# Reading a Protein Interface: A Minibinder against an S24 Family Peptidase

## The target and its binding site

The target is an S24 family peptidase from Prevotellaceae, shown here as what may be a single domain. The family includes LexA, the bacterial repressor that cleaves itself during the SOS response. Nothing here was measured in a laboratory: structures and binding effects alike are computational predictions.

Target sequence: MQFNIDAKWLLTGEGAMIQETDNNNAPTSNRSVEIARQVPHGSSEGIPLIPLDAVAGFPAESGGGVRLEDCERYVIPEFENKGANFLIRVSGDSMVPLYYSGDLLACRKITDIRFFQWGTIYVLETSQGVIVKRVQESLDHADSILCVSENSSVHHPFLLPRDDIRSLSIIVGLVRLV

The binder is a 73-residue minibinder with a short strand, a long loop and two helices.

Starting design: GRIEIELNPDYDPDIPPFYYPADASIEEKIAAAIQRLRRLIDIYRNNPDVDREVARRRIRQVIDYIIMLLRRQ

The predicted pose of the binder on its target:
């Protein structure tokens, strides 16, 4: 239940559905539209799922954080064509009803963290962890951003200092088991 | 069960993010927002690949932002 991937593809196993080994050579010229498939660690194919509940956090230059070669990887052509470079799994209910726990969010990392489209949902790597929030400008606290949950009756807004933002990513789309 | 893929309805790779200077004055923010609005209108009119509904929503958001800033002067 870790992923919102077509369970038939995961279980019945054309080559794309098999955990990749050096011997996974089965060609798949799939005439049906390929939505998503998992590939093995170390593959050059696909985009990595970054585990956000791990103590390690996002990969870091200091050798802390999650190593990309150790991440599960997924080939999701529609999101790759739109620039997605990693996946995260939604945990908790702060973004309900837009995102539910278990959703995979396909993300594109922003290289210049000075750029915001106010009112947009971002994935923010902070000193306290990775969060998913709708970001608003705070005119009264220009050195901070206002982080707003979609489930706002339960999760109240808070200010986040701009200098606590380690990385900023936008959401290209999601994968959900229906 | 089945899986579904949903694109973010607020995302279009042909609509670049906009820089809003954090330490700018209200007047400077208005000027930047007007430049953003001109850019978005140009994209809406002239880029056949842009999602027109995303672009329209961004245009609306920038207009509302300008109005909010004007009220704070």
């Amino acid at each position: 239940m870790q992923f919102n991937i077509d369970a038939k593809w995961l279980l019945t196993g054309e080559g794309a559905m098999i955990q990749e080994t050096d011997n996974n050579n089965a060609p798949t010229s799939n005439r049906s539209v390929e939505i998503a498939r998992q590939v093995p660690h170390g593959s050059s194919e696909g985009i990595p799922l970054i585990p956000l509940d791990a103590v390690a956090g996002f990969p870091a230059e200091s050798g802390g954080g999650v190593r990309l070669e150790d991440c599960e990887r997924y080939v999701i052509p529609e999101f790759e064509n739109k620039g997605a470079n990693f996946l995260i799994r939604v945990s908790g209910d702060s973004m309900v009803p837009l995102y539910y726990s278990g959703d995979l969010l396909a993300c594109r990392k922003i290289t210049d963290i000075r750029f915001f489209q106010w009112g947009t949902i971002y994935v923010l790597e902070t000193s306290q962890g990775v969060i998913v929030k709708r970001v608003q400008e705070s005119l009264d606290h220009a050195d901070s951003i206002l982080c707003v949950s979609e489930n706002s009756s339960v999760h109240h807004p808070f200010l986040l200092p701009r200098d606590d933002i380690r990385s900023l990513s936008i959401i290209v789309g999601l994968v959900r088991l229906v | 069960g089945r899986i579904e893929i949903e694109l973010n309805p607020d995302y279009d790779p042909d609509i670049p993010p906009f820089y809003y200077p954090a330490d700018a004055s209200i007047e400077e923010k208005i000027a930047a927002a007007i430049q953003r609005l001109r850019r978005l209108i140009d994209i809406y009119r002239n880029n056949p690949d842009v999602d027109r509904e995303v672009a329209r929503r961004r245009i609306r958001q920038v207009i509302d932002y300008i109005i909010m800033l004007l009220r704070r002067q």

The target offers a varied surface. One strand, running from Ile170 to Val178, has an edge open to pairing. Beside it lie the apolar Ile35, Ile76 and Phe79. An aromatic loop carries Phe115, Phe116 and Trp118, with Leu139 nearby. Arg134 adds a positive charge, and Trp9, Leu10 and Met17 form another greasy patch.

In the starting model, the binder's strand pairs with the target's edge strand, its loop crosses the middle of the site, and its helices cover the aromatic loop and Leu139. Each trial below is compared with the best design so far, the baseline.

## The strand, the loop and the helix end

Trial 1 combines glutamate 4 to valine, glutamate 6 to aspartate and alanine 22 to isoleucine. This variant is predicted to lose affinity for the target. In the baseline, the binder's Glu4 pairs through its backbone with the target's Arg176 and touches Val178. Glu6 pairs with Leu174 and forms a salt bridge with Arg176, while Ala22 rests against Arg162. The variant's modelled placement is unreliable, so its new contacts cannot be read. Aspartate's shorter side chain may reach Arg176 less well, but the three effects cannot be separated. The baseline stays.

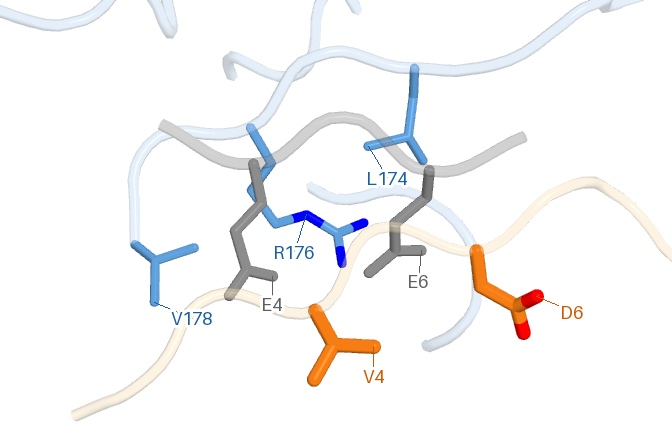
Glutamate 6 to aspartate and glutamate 4 to valine near the target's Leu174, Arg176 and Val178, with the old side chains gray, the new ones orange and the target's residues blue. In every panel, a dashed line is a polar contact in that particular model; only those that persist from model to model count as bonds in the text.

Trial 2 pairs isoleucine 15 to tyrosine with arginine 72 to asparagine. Introduced into the binder, these mutations give a predicted affinity that is compromised. Ile15, in the loop, has no lasting contact to lose. Arg72, near the end of helix 2, lies against the target's Leu139 and forms a salt bridge with Asp140. Asparagine is uncharged and cannot keep that salt bridge, a likely part of the cost, though the variant's pose is too uncertain to confirm it. The baseline stays.

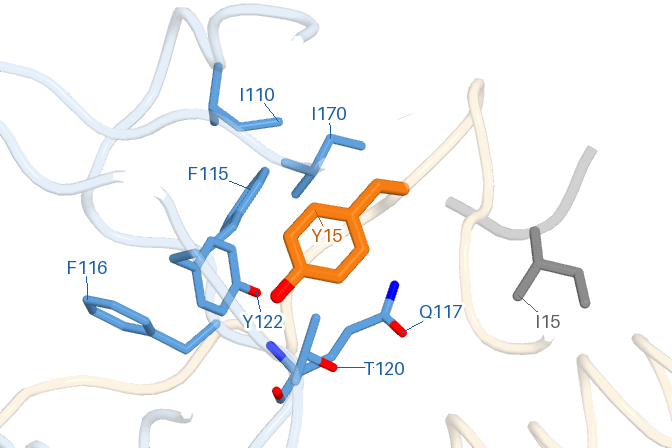
Isoleucine 15 to tyrosine, with the target's Phe115, Phe116, Gln117 and Tyr122 among the residues drawn.

Trial 3 makes one change, leucine 7 to proline. Following it, this binder is expected to bind the target more tightly. Leu7 sits just after the strand and touches the target's Glu78, Phe79 and Lys82; Pro7 keeps only Phe79. Elsewhere, the binder's Arg58 loses its hydrogen bond to Gln117. The contacts therefore do not explain the gain. Proline's restricted backbone may help hold the loop in shape, but that is an inference. Pro7 enters the baseline.

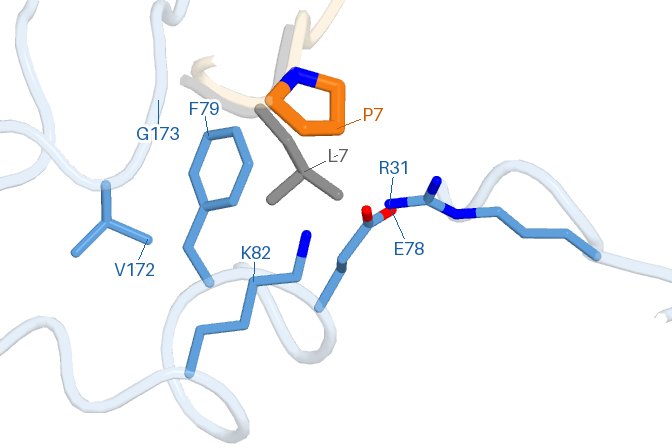
Leucine 7 to proline, with the target's Glu78, Phe79 and Lys82 among the residues drawn.

Trial 4 joins isoleucine 5 to valine, tyrosine 20 to isoleucine and arginine 60 to glutamate. In silico, the set should lower affinity for the target. Val5 still meets the target's Ile76 and Phe79, trading Glu78 for Ile35. Tyr20 gives up more: its contact with Trp118 and its hydrogen bond to Glu137 both vanish. Arg60 loses its contact with Leu10. The pose also shifts, and the binder's Pro13 leaves Lys82. Isoleucine's side chain cannot hydrogen-bond to Glu137, which may contribute, but no single mutation can be blamed. The baseline stays.

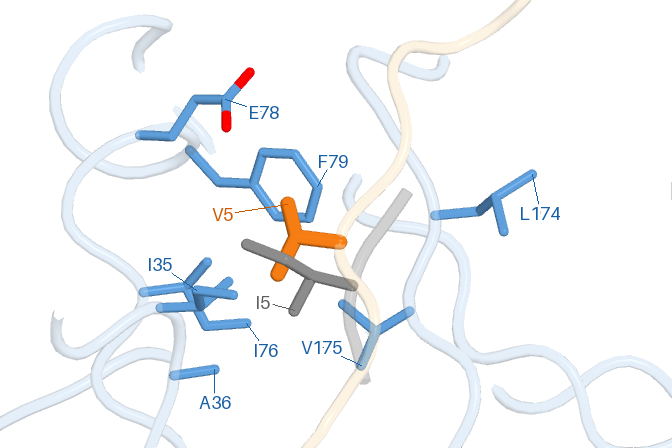
Isoleucine 5 to valine, with the target's Ile35, Ile76, Glu78 and Phe79 among the residues drawn.

Trial 5 brings isoleucine 3 to leucine, glutamate 4 to valine and arginine 72 to histidine. This variant is predicted to gain affinity for the target, and by a large margin. Leu3 now pairs through its backbone with the target's Ala36 and touches Tyr74, Val175 and Leu177. Val4 keeps its pairing with Arg176 and its contact with Val178, and adds Val33. His72 stays against Leu139, exchanging the salt bridge with Asp140 for a hydrogen bond. As the pose shifts, the binder's Ile5 gains backbone pairing with Glu34, while Pro7 leaves Phe79 and Asn8 loses its pairing with Val172. An apolar side chain plausibly suits position 4, between two valines, though the credit is shared. The same mutation was part of the weaker set in trial 1, so its company matters. All three changes enter the baseline.

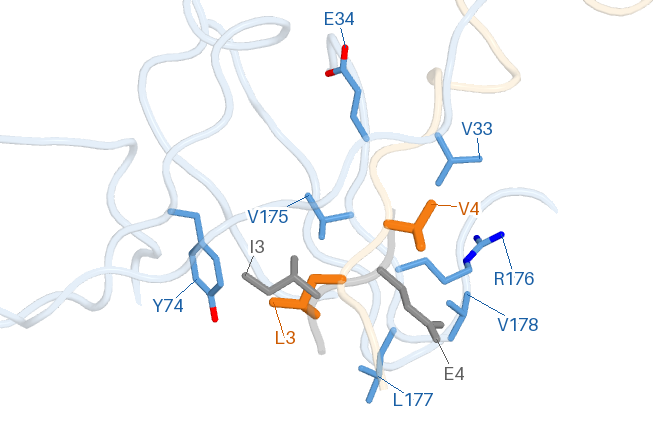
Isoleucine 3 to leucine and glutamate 4 to valine, with the target's Val33, Tyr74, Leu177 and Val178 among the residues drawn.

## The second helix and the central loop

Trial 6 tests glutamine 61 to valine with methionine 68 to serine. Introduced into the binder, the pair gives a predicted affinity that is badly compromised. Both positions lie on helix 2. Gln61's side chain hydrogen-bonds to the backbone of the target's Gly119, and Met68 covers Leu139. Valine cannot make that hydrogen bond, and serine is smaller and more polar than methionine, so both changes plausibly hurt. The new pose is unreliable, and the shares remain unknown. The baseline stays.

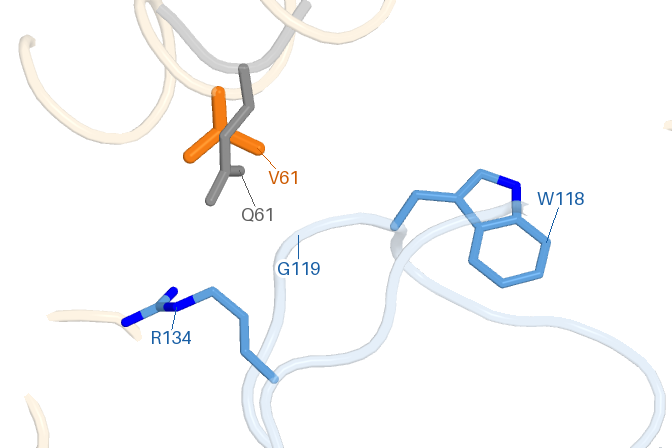
Glutamine 61 to valine beside the target's Trp118, Gly119 and Arg134.

Trial 7 changes aspartate 10 to leucine, alone. Following this mutation, the binder is expected to bind the target far less tightly. Asp10, in the loop, forms a salt bridge with the target's Arg134 and touches Leu98 and Ile121. Leucine may suit those two apolar neighbors, but it has no charge to offer Arg134, the likeliest reason for the loss. The variant's placement is not dependable enough to show more. The baseline stays.

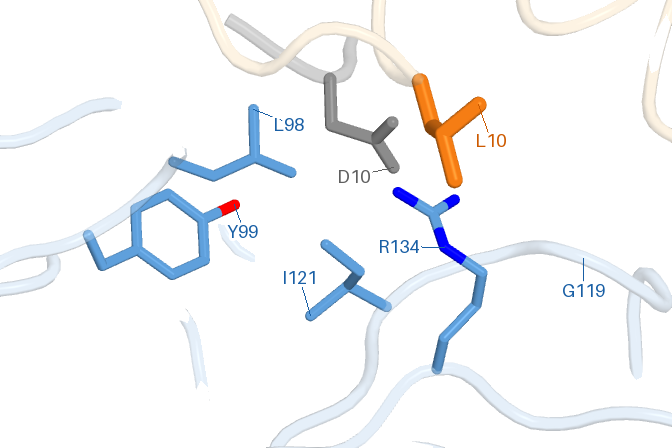
Aspartate 10 to leucine, with the target's Leu98, Ile121 and Arg134 among the residues drawn.

Trial 8 combines phenylalanine 18 to tyrosine with isoleucine 26 to leucine. In silico, the pair should lower affinity for the target severely. Phe18's backbone hydrogen-bonds to the target's Gln117; Tyr18 loses that bond and only grazes Phe115 and Phe116. Ile26, on helix 1, loses Leu139. The pose shifts too: the binder's Leu3 and Ile5 lose their backbone pairing with Ala36 and Glu34, while Glu6 regains a salt bridge with Arg176. The loss of strand pairing fits the poor outcome, but neither mutation can be singled out. The baseline stays.

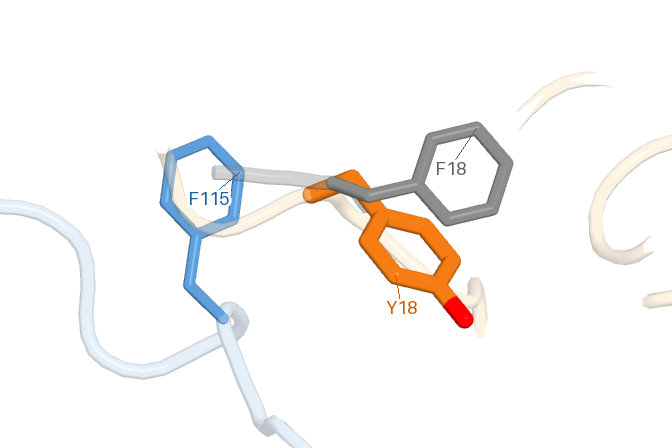
Phenylalanine 18 to tyrosine beside the target's Phe115.

Trial 9 changes tyrosine 19 to phenylalanine. This variant is predicted to lose affinity for the target. Tyr19, in the loop, touches the target's Phe115, Phe116 and Gln117 and hydrogen-bonds to Gln117; Phe19 keeps only Phe115. The binder's Gln61 also loses its contacts with Gly119, and Asn8 leaves Tyr99. Phenylalanine lacks the hydroxyl that tyrosine can use for hydrogen bonding, though whether this alone explains the loss is uncertain. The baseline stays.

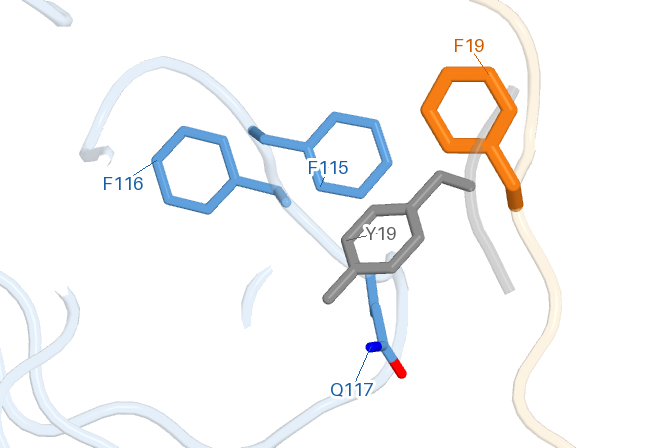
Tyrosine 19 to phenylalanine beside the target's Phe115, Phe116 and Gln117.

## The helices and their neighbors

Trial 10 changes isoleucine 26 to valine. Introduced into the binder, it gives a predicted affinity that is conserved, more or less. The binder's Ile26 touches the target's Leu139, and the slightly smaller valine no longer does so steadily. This contact therefore seems to contribute little by itself. The baseline stays.

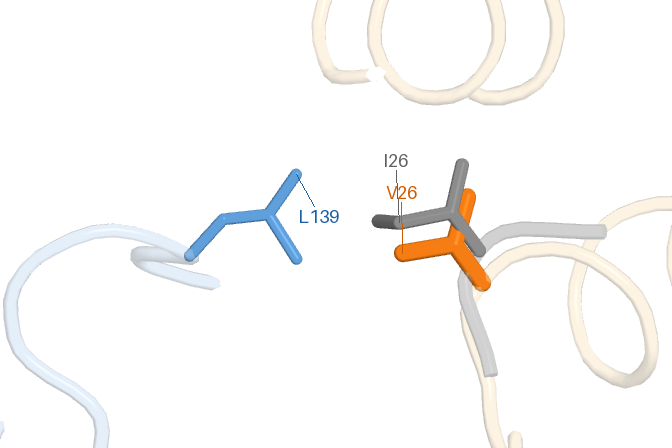
Isoleucine 26 to valine beside the target's Leu139.

Trial 11 joins glutamate 6 to methionine, tyrosine 19 to alanine and isoleucine 63 to phenylalanine. Following these mutations, the binder is expected to bind the target about as tightly as the baseline. Met6 keeps its backbone pairing with the target's Leu174 and also touches Arg176. Ala19 retains only Phe115, and Phe63 still meets Leu10. Elsewhere, the binder's Arg38 reaches Met1 and Arg56 reaches Trp9, while Pro9 leaves Tyr99. Gains may offset losses here, so alanine 19 is not shown to be harmless; equally, the case for Tyr19's hydroxyl is less certain. The baseline stays.

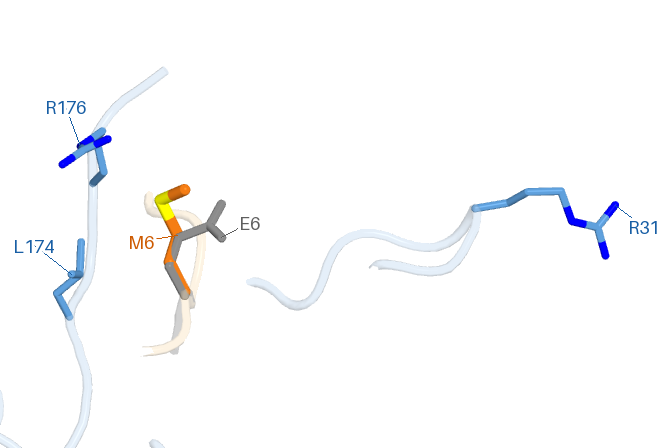
Glutamate 6 to methionine beside the target's Arg31, Leu174 and Arg176.

Trial 12 combines isoleucine 34 to threonine, arginine 56 to tyrosine and isoleucine 59 to arginine. In silico, the set should lower affinity for the target drastically. Ile34, on helix 1, makes only slight contact with the target's Phe3, and Thr34 makes none. On helix 2, Arg56 and Ile59 both touch Met17, and both replacements lose it. The pose shifts, and the binder's Leu3 loses its pairing with Ala36. A charged arginine is probably a poor substitute for isoleucine beside Met17, but the three mutations remain entangled. The baseline stays.

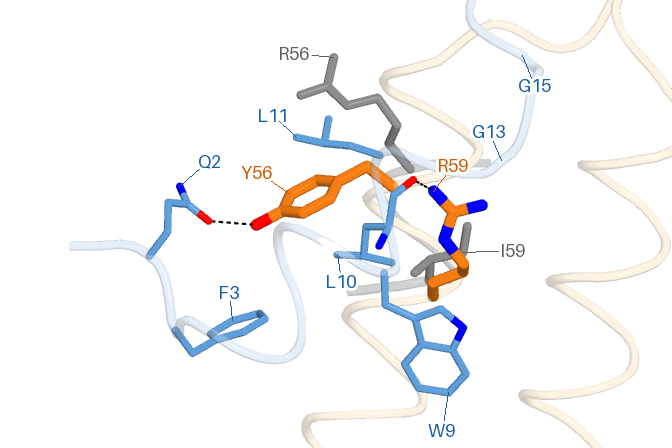
Arginine 56 to tyrosine and isoleucine 59 to arginine, with the target's Phe3, Trp9 and Leu10 among the residues drawn.

Trial 13 changes arginine 60 to histidine. This variant is predicted to keep roughly the affinity of the baseline. Arg60, on helix 2, lies against the target's Trp9; the shorter histidine makes no lasting contact, and the binder's Gln61 leaves Gly119's surface. The contact with Trp9 thus appears dispensable. The baseline stays.

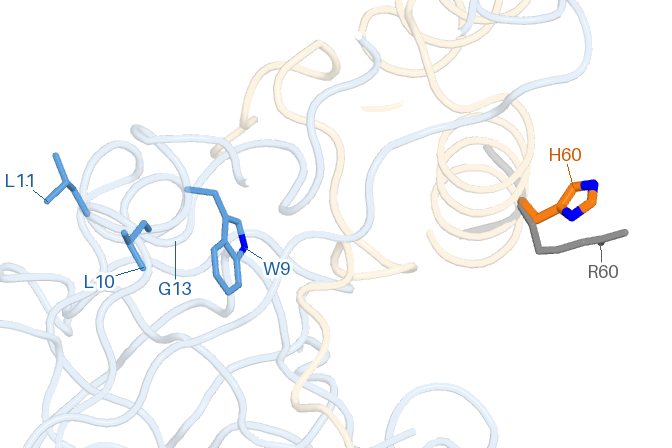
Arginine 60 to histidine, with the target's Trp9 and Leu10 among the residues drawn.

## The strand and loop revisited

Trial 14 brings isoleucine 5 to histidine, glutamate 6 to arginine and phenylalanine 18 to glutamate. Introduced into the binder, the set gives a predicted affinity that is heavily compromised. His5 keeps its backbone pairing with the target's Glu34 and adds a side-chain hydrogen bond to it, but leaves Ile35 and Ala36. Arg6 still pairs with Leu174, yet now lies near Arg176. Glu18 loses the backbone hydrogen bond to Gln117. Repulsion between the two arginines is a plausible cost, though not a proven culprit. The baseline stays.

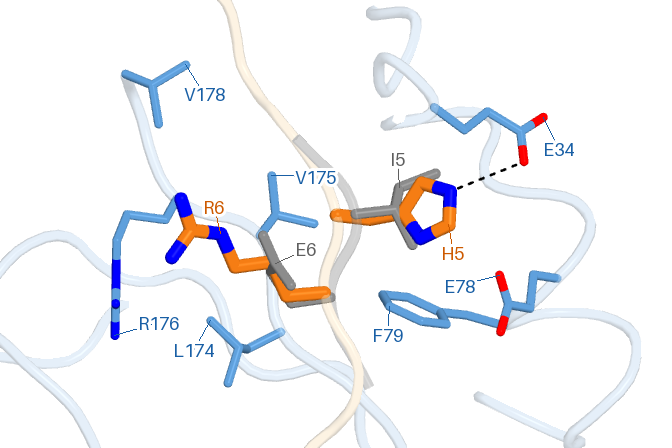
Isoleucine 5 to histidine and glutamate 6 to arginine, with the target's Glu34, Phe79, Leu174 and Arg176 among the residues drawn.

Trial 15 pairs aspartate 10 to glutamate with arginine 39 to glutamate. Following them, this binder is expected to bind the target more tightly. Glu10 preserves the salt bridge with the target's Arg134 and the contacts with Leu98 and Ile121. Position 39, on helix 1, has no steady contact before or after. Elsewhere, the binder's Tyr11 meets Lys82, Arg45 forms a salt bridge with Glu20, and Arg56 meets Trp9; Ile5 leaves Ile35 and Ala36, and Asn8 leaves Tyr99. Glutamate keeps the negative charge that suits Arg134, but the source of the improvement is unresolved. Both mutations enter the baseline.

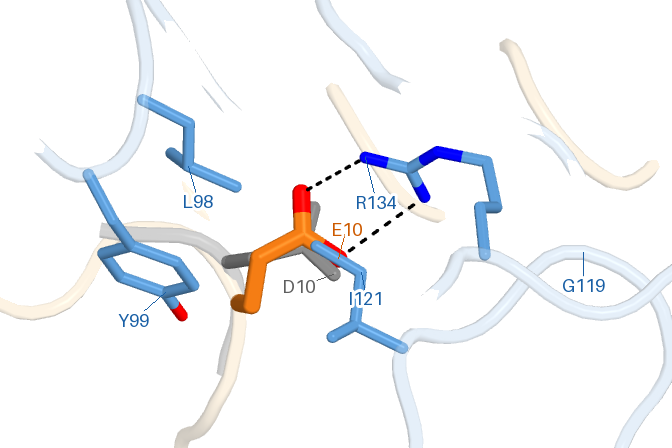
Aspartate 10 to glutamate, with the target's Leu98, Ile121 and Arg134 among the residues drawn.

Trial 16 changes valine 4 to isoleucine. In silico, it should leave affinity for the target nearly unaltered. Ile4 keeps everything Val4 has: the target's Val33 and Val178, and backbone pairing with Arg176. The binder's Arg45 loses its salt bridge with Glu20, and Ile63 leaves the target's Ile5. Two similar apolar side chains apparently serve equally well here. The baseline stays.

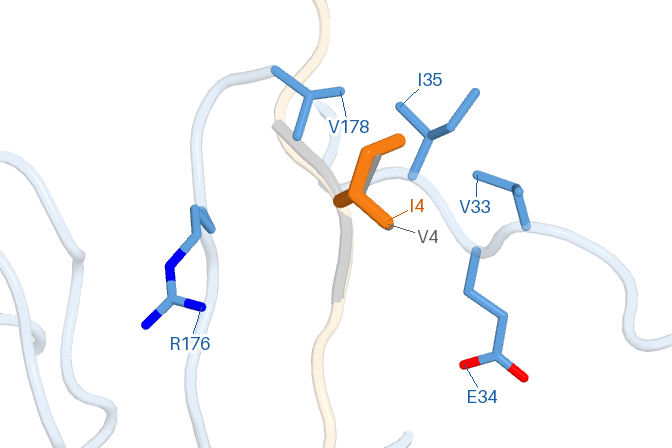
Valine 4 to isoleucine, with the target's Val33, Arg176 and Val178 among the residues drawn.

## The finished interface

The best design is the baseline from trial 15. It carries Leu3, Val4, Pro7, Glu10, Glu39 and His72, and is predicted to bind far better than the starting design, with a confidently modelled interface.

Final design: GRLVIEPNPEYDPDIPPFYYPADASIEEKIAAAIQRLRELIDIYRNNPDVDREVARRRIRQVIDYIIMLLRHQ

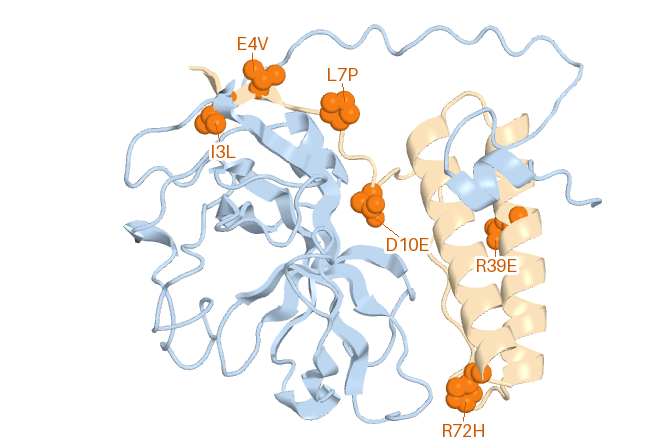
The whole final complex, with the target pale blue, the binder pale orange and the side chains that differ from the start as orange spheres.

## What this target wants from a binder

The predictions favor a binder strand that pairs with the target's edge strand and with Glu34 and Ala36. Apolar side chains suit positions 3 to 5: leucine at 3, valine or isoleucine at 4, and isoleucine at 5, where histidine appears only in a much weaker set. At position 6, glutamate is a sound choice and methionine is tolerated in company; arginine beside the target's Arg176 looks risky. Proline is favored at 7.

Position 10 gives the clearest lesson: it needs an acid to face Arg134, and leucine alone is very costly. Near the aromatic loop, the predictions favor keeping Phe18, Tyr19 and Tyr20, although the evidence on Tyr19 is mixed.

On the helices, Gln61 and Met68 are best kept together, since their joint replacement is severe. Apolar Ile59 suits Met17, again with doubt about its share. Histidine at 72 can serve both Leu139 and Asp140. Positions 26 and 60 are more forgiving, accepting valine and histidine respectively. What to avoid, above all, is removing a charge that has a partner, placing like charges together, or disturbing the strand pairing.